A nanobody against an Imperialibacter SiaC family protein

The starting design was a 125-residue nanobody, modelled with its CDR2 and CDR3 loops against a mostly helical face of a SiaC family regulatory phosphoprotein domain-containing protein from Imperialibacter. The target sequence may be one domain of that protein.

Target: MEKVYIQATDYTPFVYFDPSTGLIELKGNSNPANSNSFYQKFIVELDEYVTHESGGLTANLSFHYFNTSSSKCIFNMLKKLHKMQEAGRCVTINWYYLEEDEEMREVGEDFSDILHMNFNFITIAA

Starting nanobody: DVQLVESGGGLVQPGGSLRLSCAASGRTFSRYAMGWFRQAPGKAREFVVAISNDGDTDDAVSLEGRFTISRDNAKNTVYLQINSLRPEDTAVYYCASSRRLLWFAIRNSGYVDYWGQGTLVTVSS

The two are predicted to dock like this:
């Protein structure tokens, strides 16, 4: 398992995964031309962690925007974390959103409800 | 505010194909996720397939890719192409729409905001 570090652009988010600490950070805008291709390396390394390690995971999710194909990639990632949780591993989901962004908060609540996972909803000052 | 009207159901032979249509009325069709559910006699209504406003799709794995959804936003219409029909596909098929921002929430019937009346598909043995 390798650490994943992808610098943010105007169209793609910051992606960070540190298997040694069990930390995921996704931050910014997700509007890649091909969402599956963009997230593929991160998903491969996450799958290796889920399969070969027994530690927990903390995911810090701080999106300003994501398109419909990205939302499916994010959902599939969260499903993997849900499987970890069902296996008894400690999973913490922190969903960050701007105080005035009611839509982003609602999206996080939808993920939480659909997956039956508890999220921490954390506001960010503008 | 949204009315959904399905059409194209009928009697088909096993191995055949059928295309269902769902005409939507209302001002915001292009913003909504759309989907298809089905309900066989004596069974619970089950998710078949969904499509986002941008054309991304999500289908029930158990249906083995035999069900293809498409949409034409200019015509406010959603289509369901059903291939390789089997007797167990016999059901009333319902068009559905959801106002949820997370488009694939529609796979859970509790998040469906508008239902059509349904169209019957019968696959005779």
């Amino acid at each position: 398992m390798e650490k994943v570090y992808i610098q943010a652009t105007d169209y793609t988010p910051f992606v960070y995964f540190d298997p040694s600490t069990g930390l995921i950070e996704l931050k910014g805008n997700s509007n890649p031309a091909n969402s599956n291709s963009f997230y593929q390396k991160f998903i491969v390394e996450l799958d290796e962690y889920v399969t070969h390690e027994s530690g927990g995971l903390t995911a810090n999710l701080s999106f300003h925007y994501f398109n419909t194909s990205s939302s499916k990639c994010i959902f599939n990632m969260l499903k993997k974390l849900h499987k970890m949780q069902e296996a008894g591993r400690c999973v913490t989901i922190n969903w960050y959103y701007l105080e005035e962004d009611e839509e982003m908060r609602e999206v996080g609540e939808d993920f939480s409800d659909i997956l039956h996972m508890n999220f921490n909803f954390i506001t960010i000052a503008a | 505010d949204v009315q959904l009207v399905e059409s194209g159901g009928g009697l088909v032979q096993p191995g055949g194909s059928l295309r269902l249509s769902c005409a939507a009325s209302g001002r915001t069709f292009s913003r909504y996720a759309m989907g298809w559910f089905r309900q066989a006699p004596g069974k619970a209504r089950e998710f078949v397939v969904a499509i986002s406003n941008d054309g991304d799709t999500d289908d029930a794995v158990s249906l083995e890719g035999r069900f293809t959804i498409s949409r034409d936003n200019a015509k406010n219409t959603v289509y369901l192409q059903i291939n390789s029909l089997r007797p167990e596909d016999t059901a009333v098929y319902y068009c559905a729409s959801s106002r949820r921002l997370l488009w694939f929430a529609i796979r859970n019937s509790g998040y469906v905001d508008y239902w059509g009346q349904g169209t019957l598909v019968t696959v005779s043995s």

Residues are numbered sequentially along each chain, not by an antibody scheme. In CDR2, Ser52, Asp54 and Asp56 gathered around the target's Thr68. In CDR3, Arg100 formed salt bridges with the target's Glu106 and Asp110, while Leu102, Trp103 and Phe104 covered a patch that included its Thr68, Ser71, Phe75 and Phe111. All structures and outcomes here come from computation, and none was checked at the bench.

1. Swapping tryptophan 103 to histidine was predicted to weaken binding greatly. The tryptophan had rested on the target's Thr68 and hydrogen-bonded to that residue's backbone and to Ser71. With histidine the model found no reliable pose, perhaps because the smaller ring could not supply the same surface and reach.

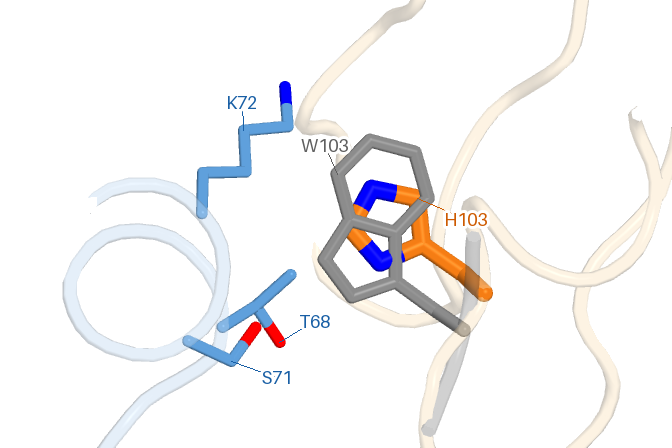
Tryptophan 103 to histidine beside the target's Thr68, Ser71 and Lys72, with the old side chain gray, the new one orange and target residues blue. The close-ups each come from a single predicted structure, whose polar contacts are dashed; only those that persist from model to model count as bonds in the text.

2. Phenylalanine 104 to valine, together with tyrosine 111 to histidine, gave much weaker predicted binding. The phenylalanine had lain against the target's Ser71, Lys72, Phe75 and Phe111, and the tyrosine had touched its Ile114 and hydrogen-bonded to Asp113. Both replacements were smaller, and the complex became uncertain. The blame could not be divided between them.

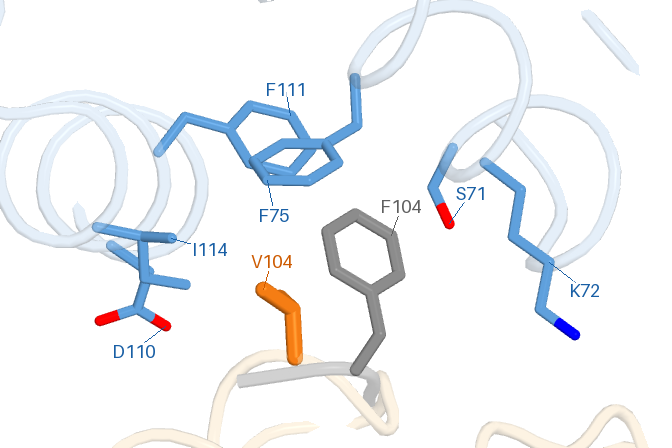
Phenylalanine 104 to valine, with the target's Ser71, Lys72, Phe75 and Phe111.

3. Changing threonine 57 to aspartate left predicted binding about the same. Both residues hydrogen-bonded to the target's Lys72 through their own backbone, which probably explains why the side chain mattered little. The starting nanobody remained the best design so far.

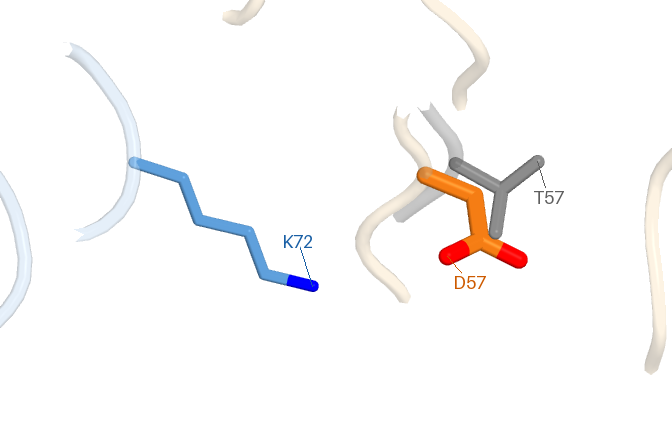
Threonine 57 to aspartate, next to the target's Lys72.

4. The swap of aspartate 54 to tryptophan was predicted to weaken binding. The aspartate had sat against the target's Thr68, and the new design could not be placed with confidence. A bulky ring may have been a poor match for this polar spot.

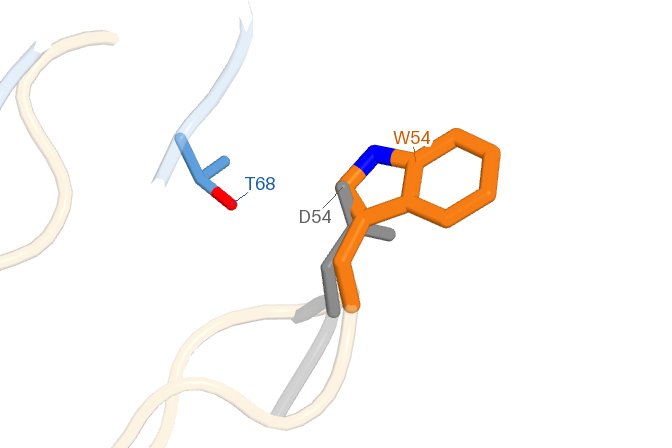
Aspartate 54 to tryptophan, next to the target's Thr68.

5. With serine 52 changed to aspartate, predicted binding fell sharply. The serine had been tucked against the target's Thr68, and no dependable pose survived its replacement. Aspartate is larger and would have added negative charge near the nanobody's Asp54 and Asp56, so crowding or repulsion was plausible.

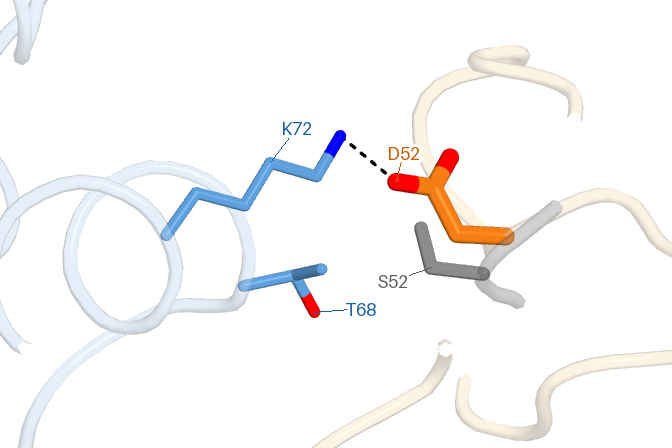
Serine 52 to aspartate, with the target's Thr68 and Lys72.

6. Phenylalanine 104 to glutamate and tyrosine 111 to lysine were together predicted to weaken binding severely. The model could not settle on a complex. Charges had replaced rings that lay against the target's Phe75, Phe111 and Ile114, and burying a charge on such a surface is usually costly, though neither swap was tried alone.

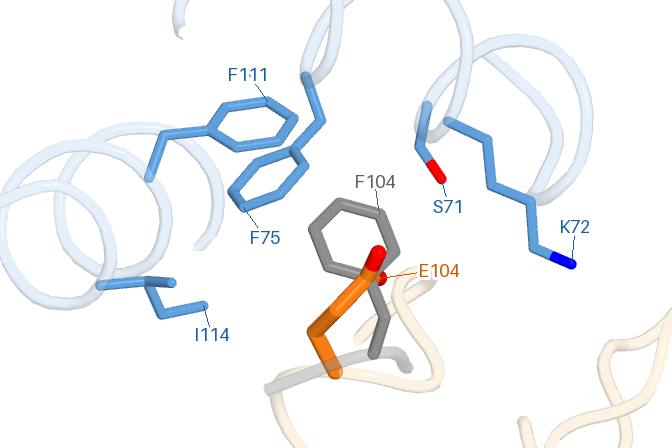
Phenylalanine 104 to glutamate, with the target's Ser71, Lys72, Phe75 and Phe111.

7. Replacing leucine 102 with phenylalanine made predicted binding far weaker. The leucine had nestled against the target's Asp110 and Phe111, whereas the new design had no trustworthy pose. Both side chains are hydrophobic, which suggested that size or shape was the difficulty.

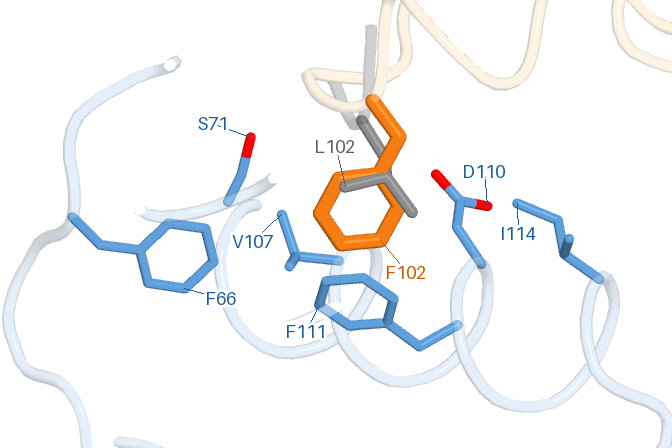
Leucine 102 to phenylalanine, among the target's Phe66, Val107, Asp110 and Phe111.

8. Alanine 105 to leucine, with serine 109 to glutamate, was predicted to strengthen binding. The alanine had touched only the target's Ile114, while the leucine also reached Asp110. Position 109 made no lasting contact before or after. The nanobody's Leu102 gained contact with the target's Val107, although hydrogen bonds from Thr57 to the target's Lys72 and from Trp103 to its Ser71 were lost. Fuller packing by the leucine was a plausible cause, but the swaps were never separated. Both were carried forward in the new best design so far.

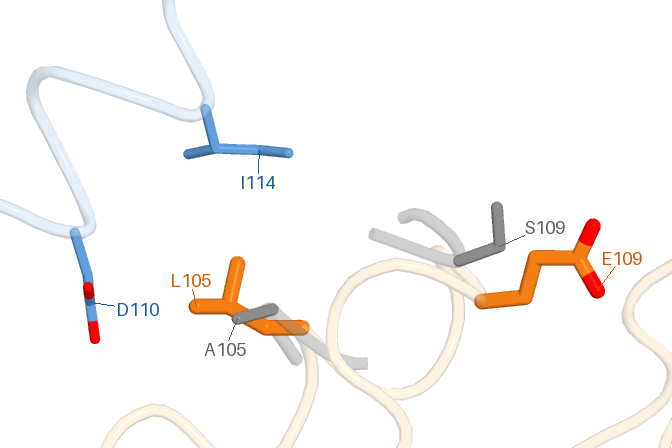
Alanine 105 to leucine and serine 109 to glutamate, with the target's Asp110 and Ile114.

9. Predicted binding strengthened again when leucine 101 went to glutamine. The leucine had leaned on the target's Glu103 and Val107. Glutamine kept the Val107 contact and hydrogen-bonded to Glu103, so its amide seemed a better neighbour for the carboxylate. This became the best design so far.

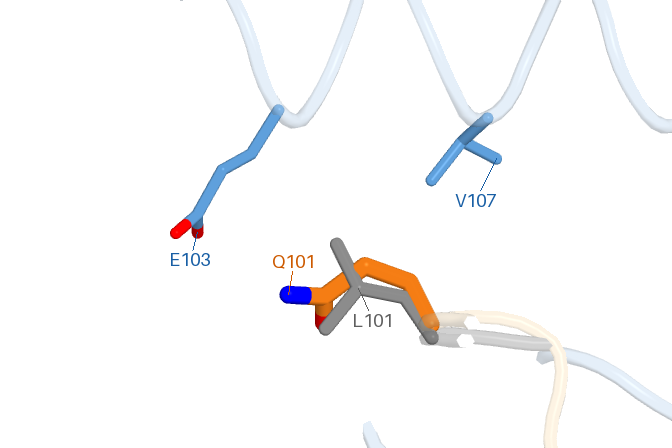
Leucine 101 to glutamine, with the target's Glu103 and Val107.

10. Combining glutamine 101 to isoleucine with phenylalanine 104 to aspartate was predicted to weaken binding greatly. Isoleucine could not hydrogen-bond to the target's Glu103, and aspartate removed the ring that had covered its Ser71, Lys72 and Phe75. No reliable pose emerged, and either swap could have contributed.

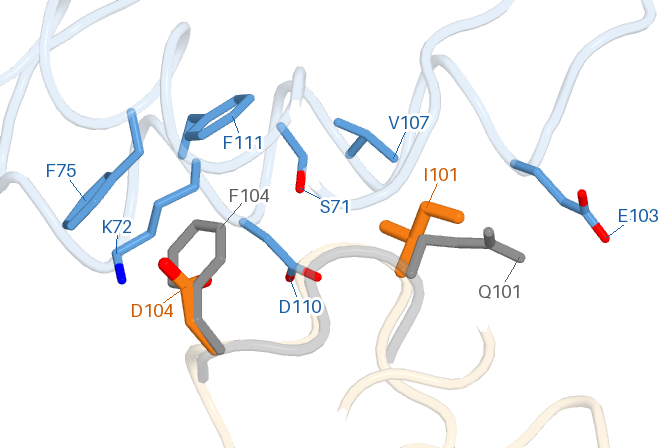
Glutamine 101 to isoleucine and phenylalanine 104 to aspartate, laid onto the earlier design's pose, with the target's Ser71, Lys72, Phe75, Glu103 and Val107.

11. Aspartate 56 to glycine caused a large drop in predicted binding. The aspartate had hydrogen-bonded to the target's Thr68 and the backbone of Ser69, while glycine held no steady contact. The nanobody's Asp54 picked up a hydrogen bond to Thr68, but this apparently did not make up for the lost anchor.

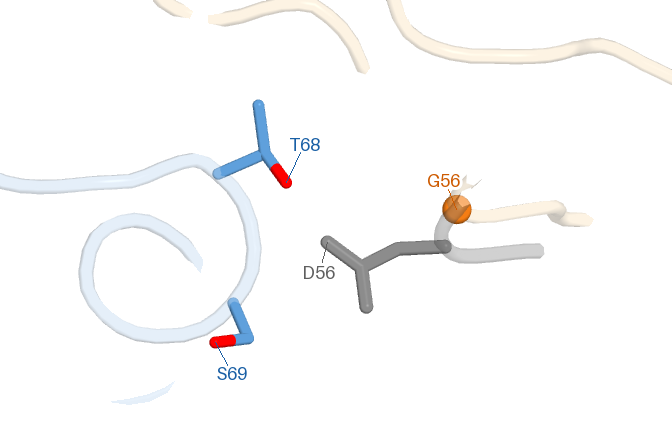
Aspartate 56 to glycine, with the target's Thr68 and Ser69.

12. Serine 52 to aspartate, now made on the best design so far, was predicted to weaken binding heavily. Here the serine both touched and hydrogen-bonded to the target's Thr68, and aspartate again left the pose unresolved. The same result on two backgrounds suggested a need for a small, neutral side chain.

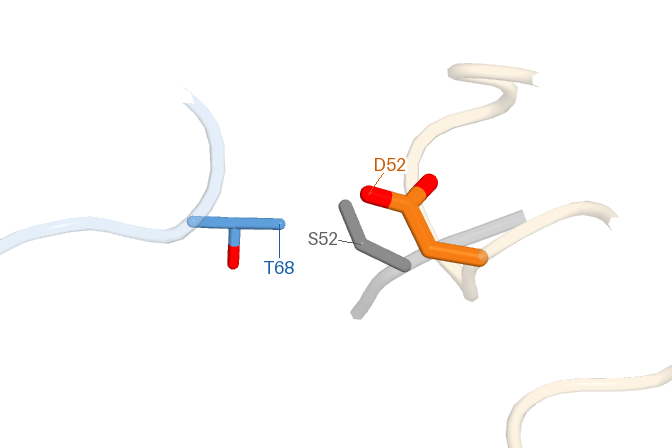
Serine 52 to aspartate, beside the target's Thr68.

13. Changing aspartate 54 to glutamate was predicted to strengthen binding. The aspartate had merely rested against the target's Thr68. Glutamate hydrogen-bonded to Tyr65 and to the side chain and backbone of Thr68, and also touched Asn67. Elsewhere, the nanobody's Leu102 gained contact with the target's Phe66. The extra methylene probably brought the same charge within reach of new partners, and this became the best design so far.

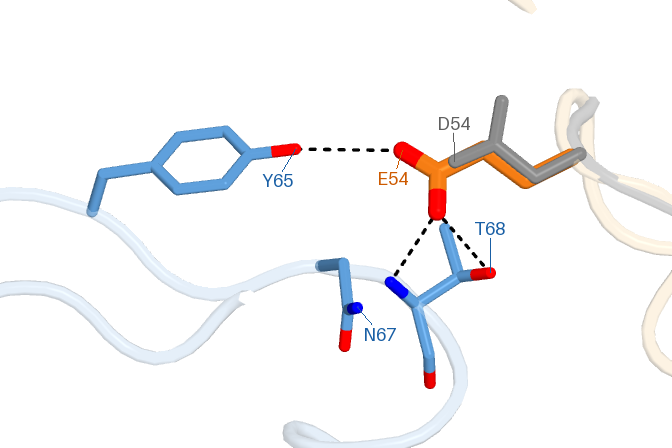
Aspartate 54 to glutamate, with the target's Tyr65, Asn67 and Thr68.

14. Leucine 102 to tryptophan weakened predicted binding by a wide margin. The leucine had fitted among the target's Phe66, Val107, Asp110 and Phe111; the tryptophan kept only Asp110 and moved toward Ile114. Other CDR3 residues found new contacts, but the nanobody's Arg100 lost its salt bridges to the target's Glu106 and Asp110. The large ring seemed to have pushed the loop out of position.

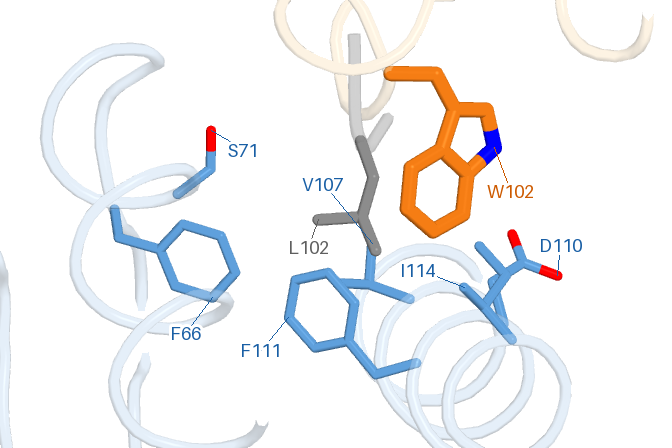
Leucine 102 to tryptophan, with the target's Phe66, Val107, Asp110, Phe111 and Ile114.

15. Leucine 102 to valine, paired with phenylalanine 104 to aspartate, was predicted to bind far more weakly. The model gave no convincing complex. Valine may have fallen short of the target's Phe66 and Phe111, and aspartate would have set a charge beside its Phe75, but their separate effects were unknown.

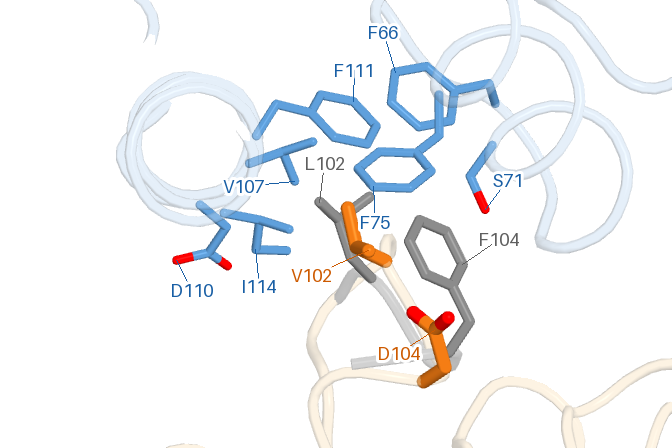
Leucine 102 to valine and phenylalanine 104 to aspartate, with the target's Phe66, Ser71, Phe75, Val107 and Phe111.

16. Swapping arginine 100 to glycine and leucine 102 to phenylalanine brought a steep decline in predicted binding. The salt bridges from position 100 to the target's Glu106 and Asp110 vanished, and glycine only grazed Thr68. Phenylalanine kept the target's Val107, Asp110 and Phe111 but lost Phe66. The loop rearranged, with the nanobody's Arg99 now pairing with Asp110. Since the phenylalanine swap had already fared badly alone, the arginine's share remained uncertain.

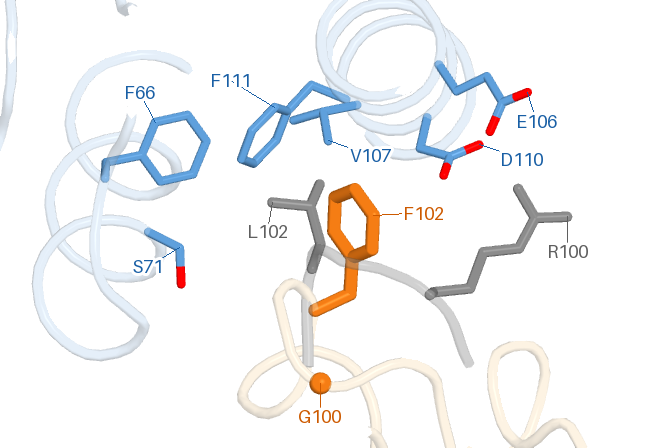
Leucine 102 to phenylalanine and arginine 100 to glycine, with the target's Phe66, Glu106, Val107, Asp110 and Phe111.

17. Glutamate 54 to tyrosine was predicted to weaken binding greatly. It removed the carboxylate that had bonded to the target's Tyr65 and Thr68, and the pose became unreliable. As with tryptophan, an aromatic ring appeared ill suited here.

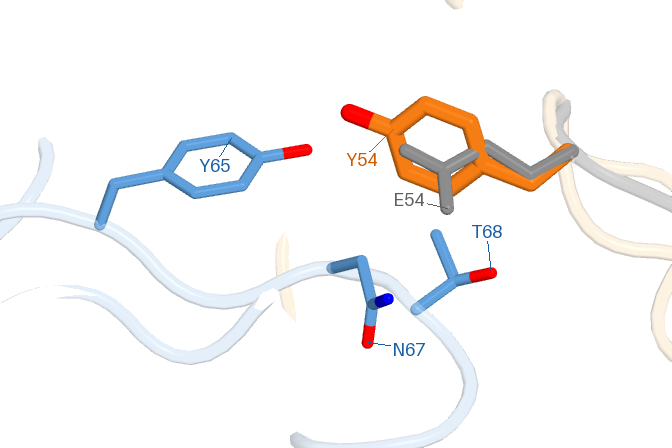
Glutamate 54 to tyrosine, laid onto the earlier design's pose, with the target's Tyr65, Asn67 and Thr68.

18. When glutamate 54 went to threonine, predicted binding was much weaker. Threonine kept a hydrogen bond to the target's Thr68 but reached neither Tyr65 nor Asn67. The nanobody's Ser52 also lost its hydrogen bond to Thr68, and Asp56 its bond to the backbone of the target's Ser69. A short, neutral side chain seemed unable to hold this network together.

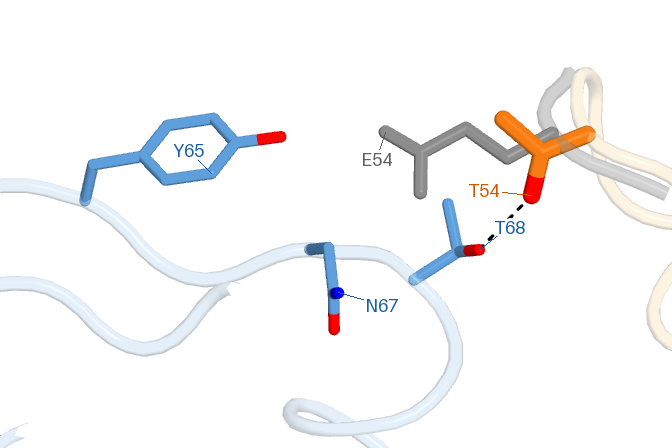
Glutamate 54 to threonine, with the target's Tyr65, Asn67 and Thr68.

Design 13 was the best overall, carrying aspartate 54 to glutamate, leucine 101 to glutamine, alanine 105 to leucine and serine 109 to glutamate. It was predicted to bind far more strongly than the start, with moderate confidence in the modelled interface. In that model the nanobody's Asp58 formed a salt bridge with the target's Lys72, and Gln101 touched the target's Glu103 and Val107 without its earlier hydrogen bond.

Final nanobody: DVQLVESGGGLVQPGGSLRLSCAASGRTFSRYAMGWFRQAPGKAREFVVAISNEGDTDDAVSLEGRFTISRDNAKNTVYLQINSLRPEDTAVYYCASSRRQLWFLIRNEGYVDYWGQGTLVTVSS

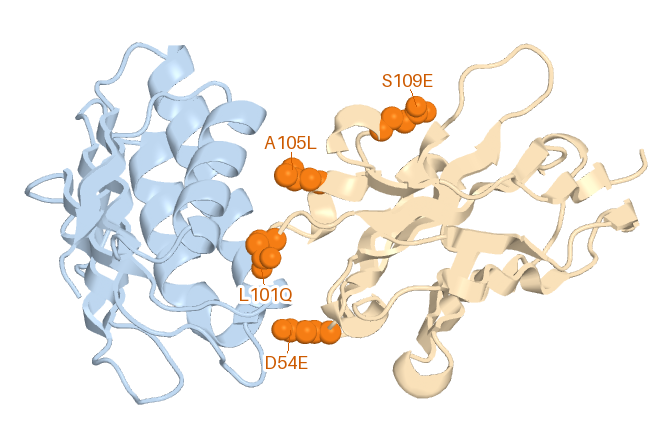
The final complex, with the target pale blue, the nanobody pale orange and the side chains that differ from the start as orange spheres.

The predictions favored a polar grip on the target's Tyr65 to Ser69, centred on Thr68. For this the nanobody did best with a small serine at 52, a long acidic glutamate at 54 and aspartate at 56. In CDR3 they favored tryptophan at 103 over the target's Thr68, leucine at 102 among its Phe66, Val107 and Phe111, and glutamine at 101 beside its Glu103. Phenylalanine at 104 against the target's Phe75, leucine at 105 against its Ile114 and arginine at 100 facing its Glu106 and Asp110 also looked worth keeping, though those positions were only ever changed in pairs. The predictions argued against aspartate at 52, aromatics or threonine at 54, glycine at 56, aromatics at 102 and histidine at 103, and every design with a smaller or charged residue at 104 fared poorly.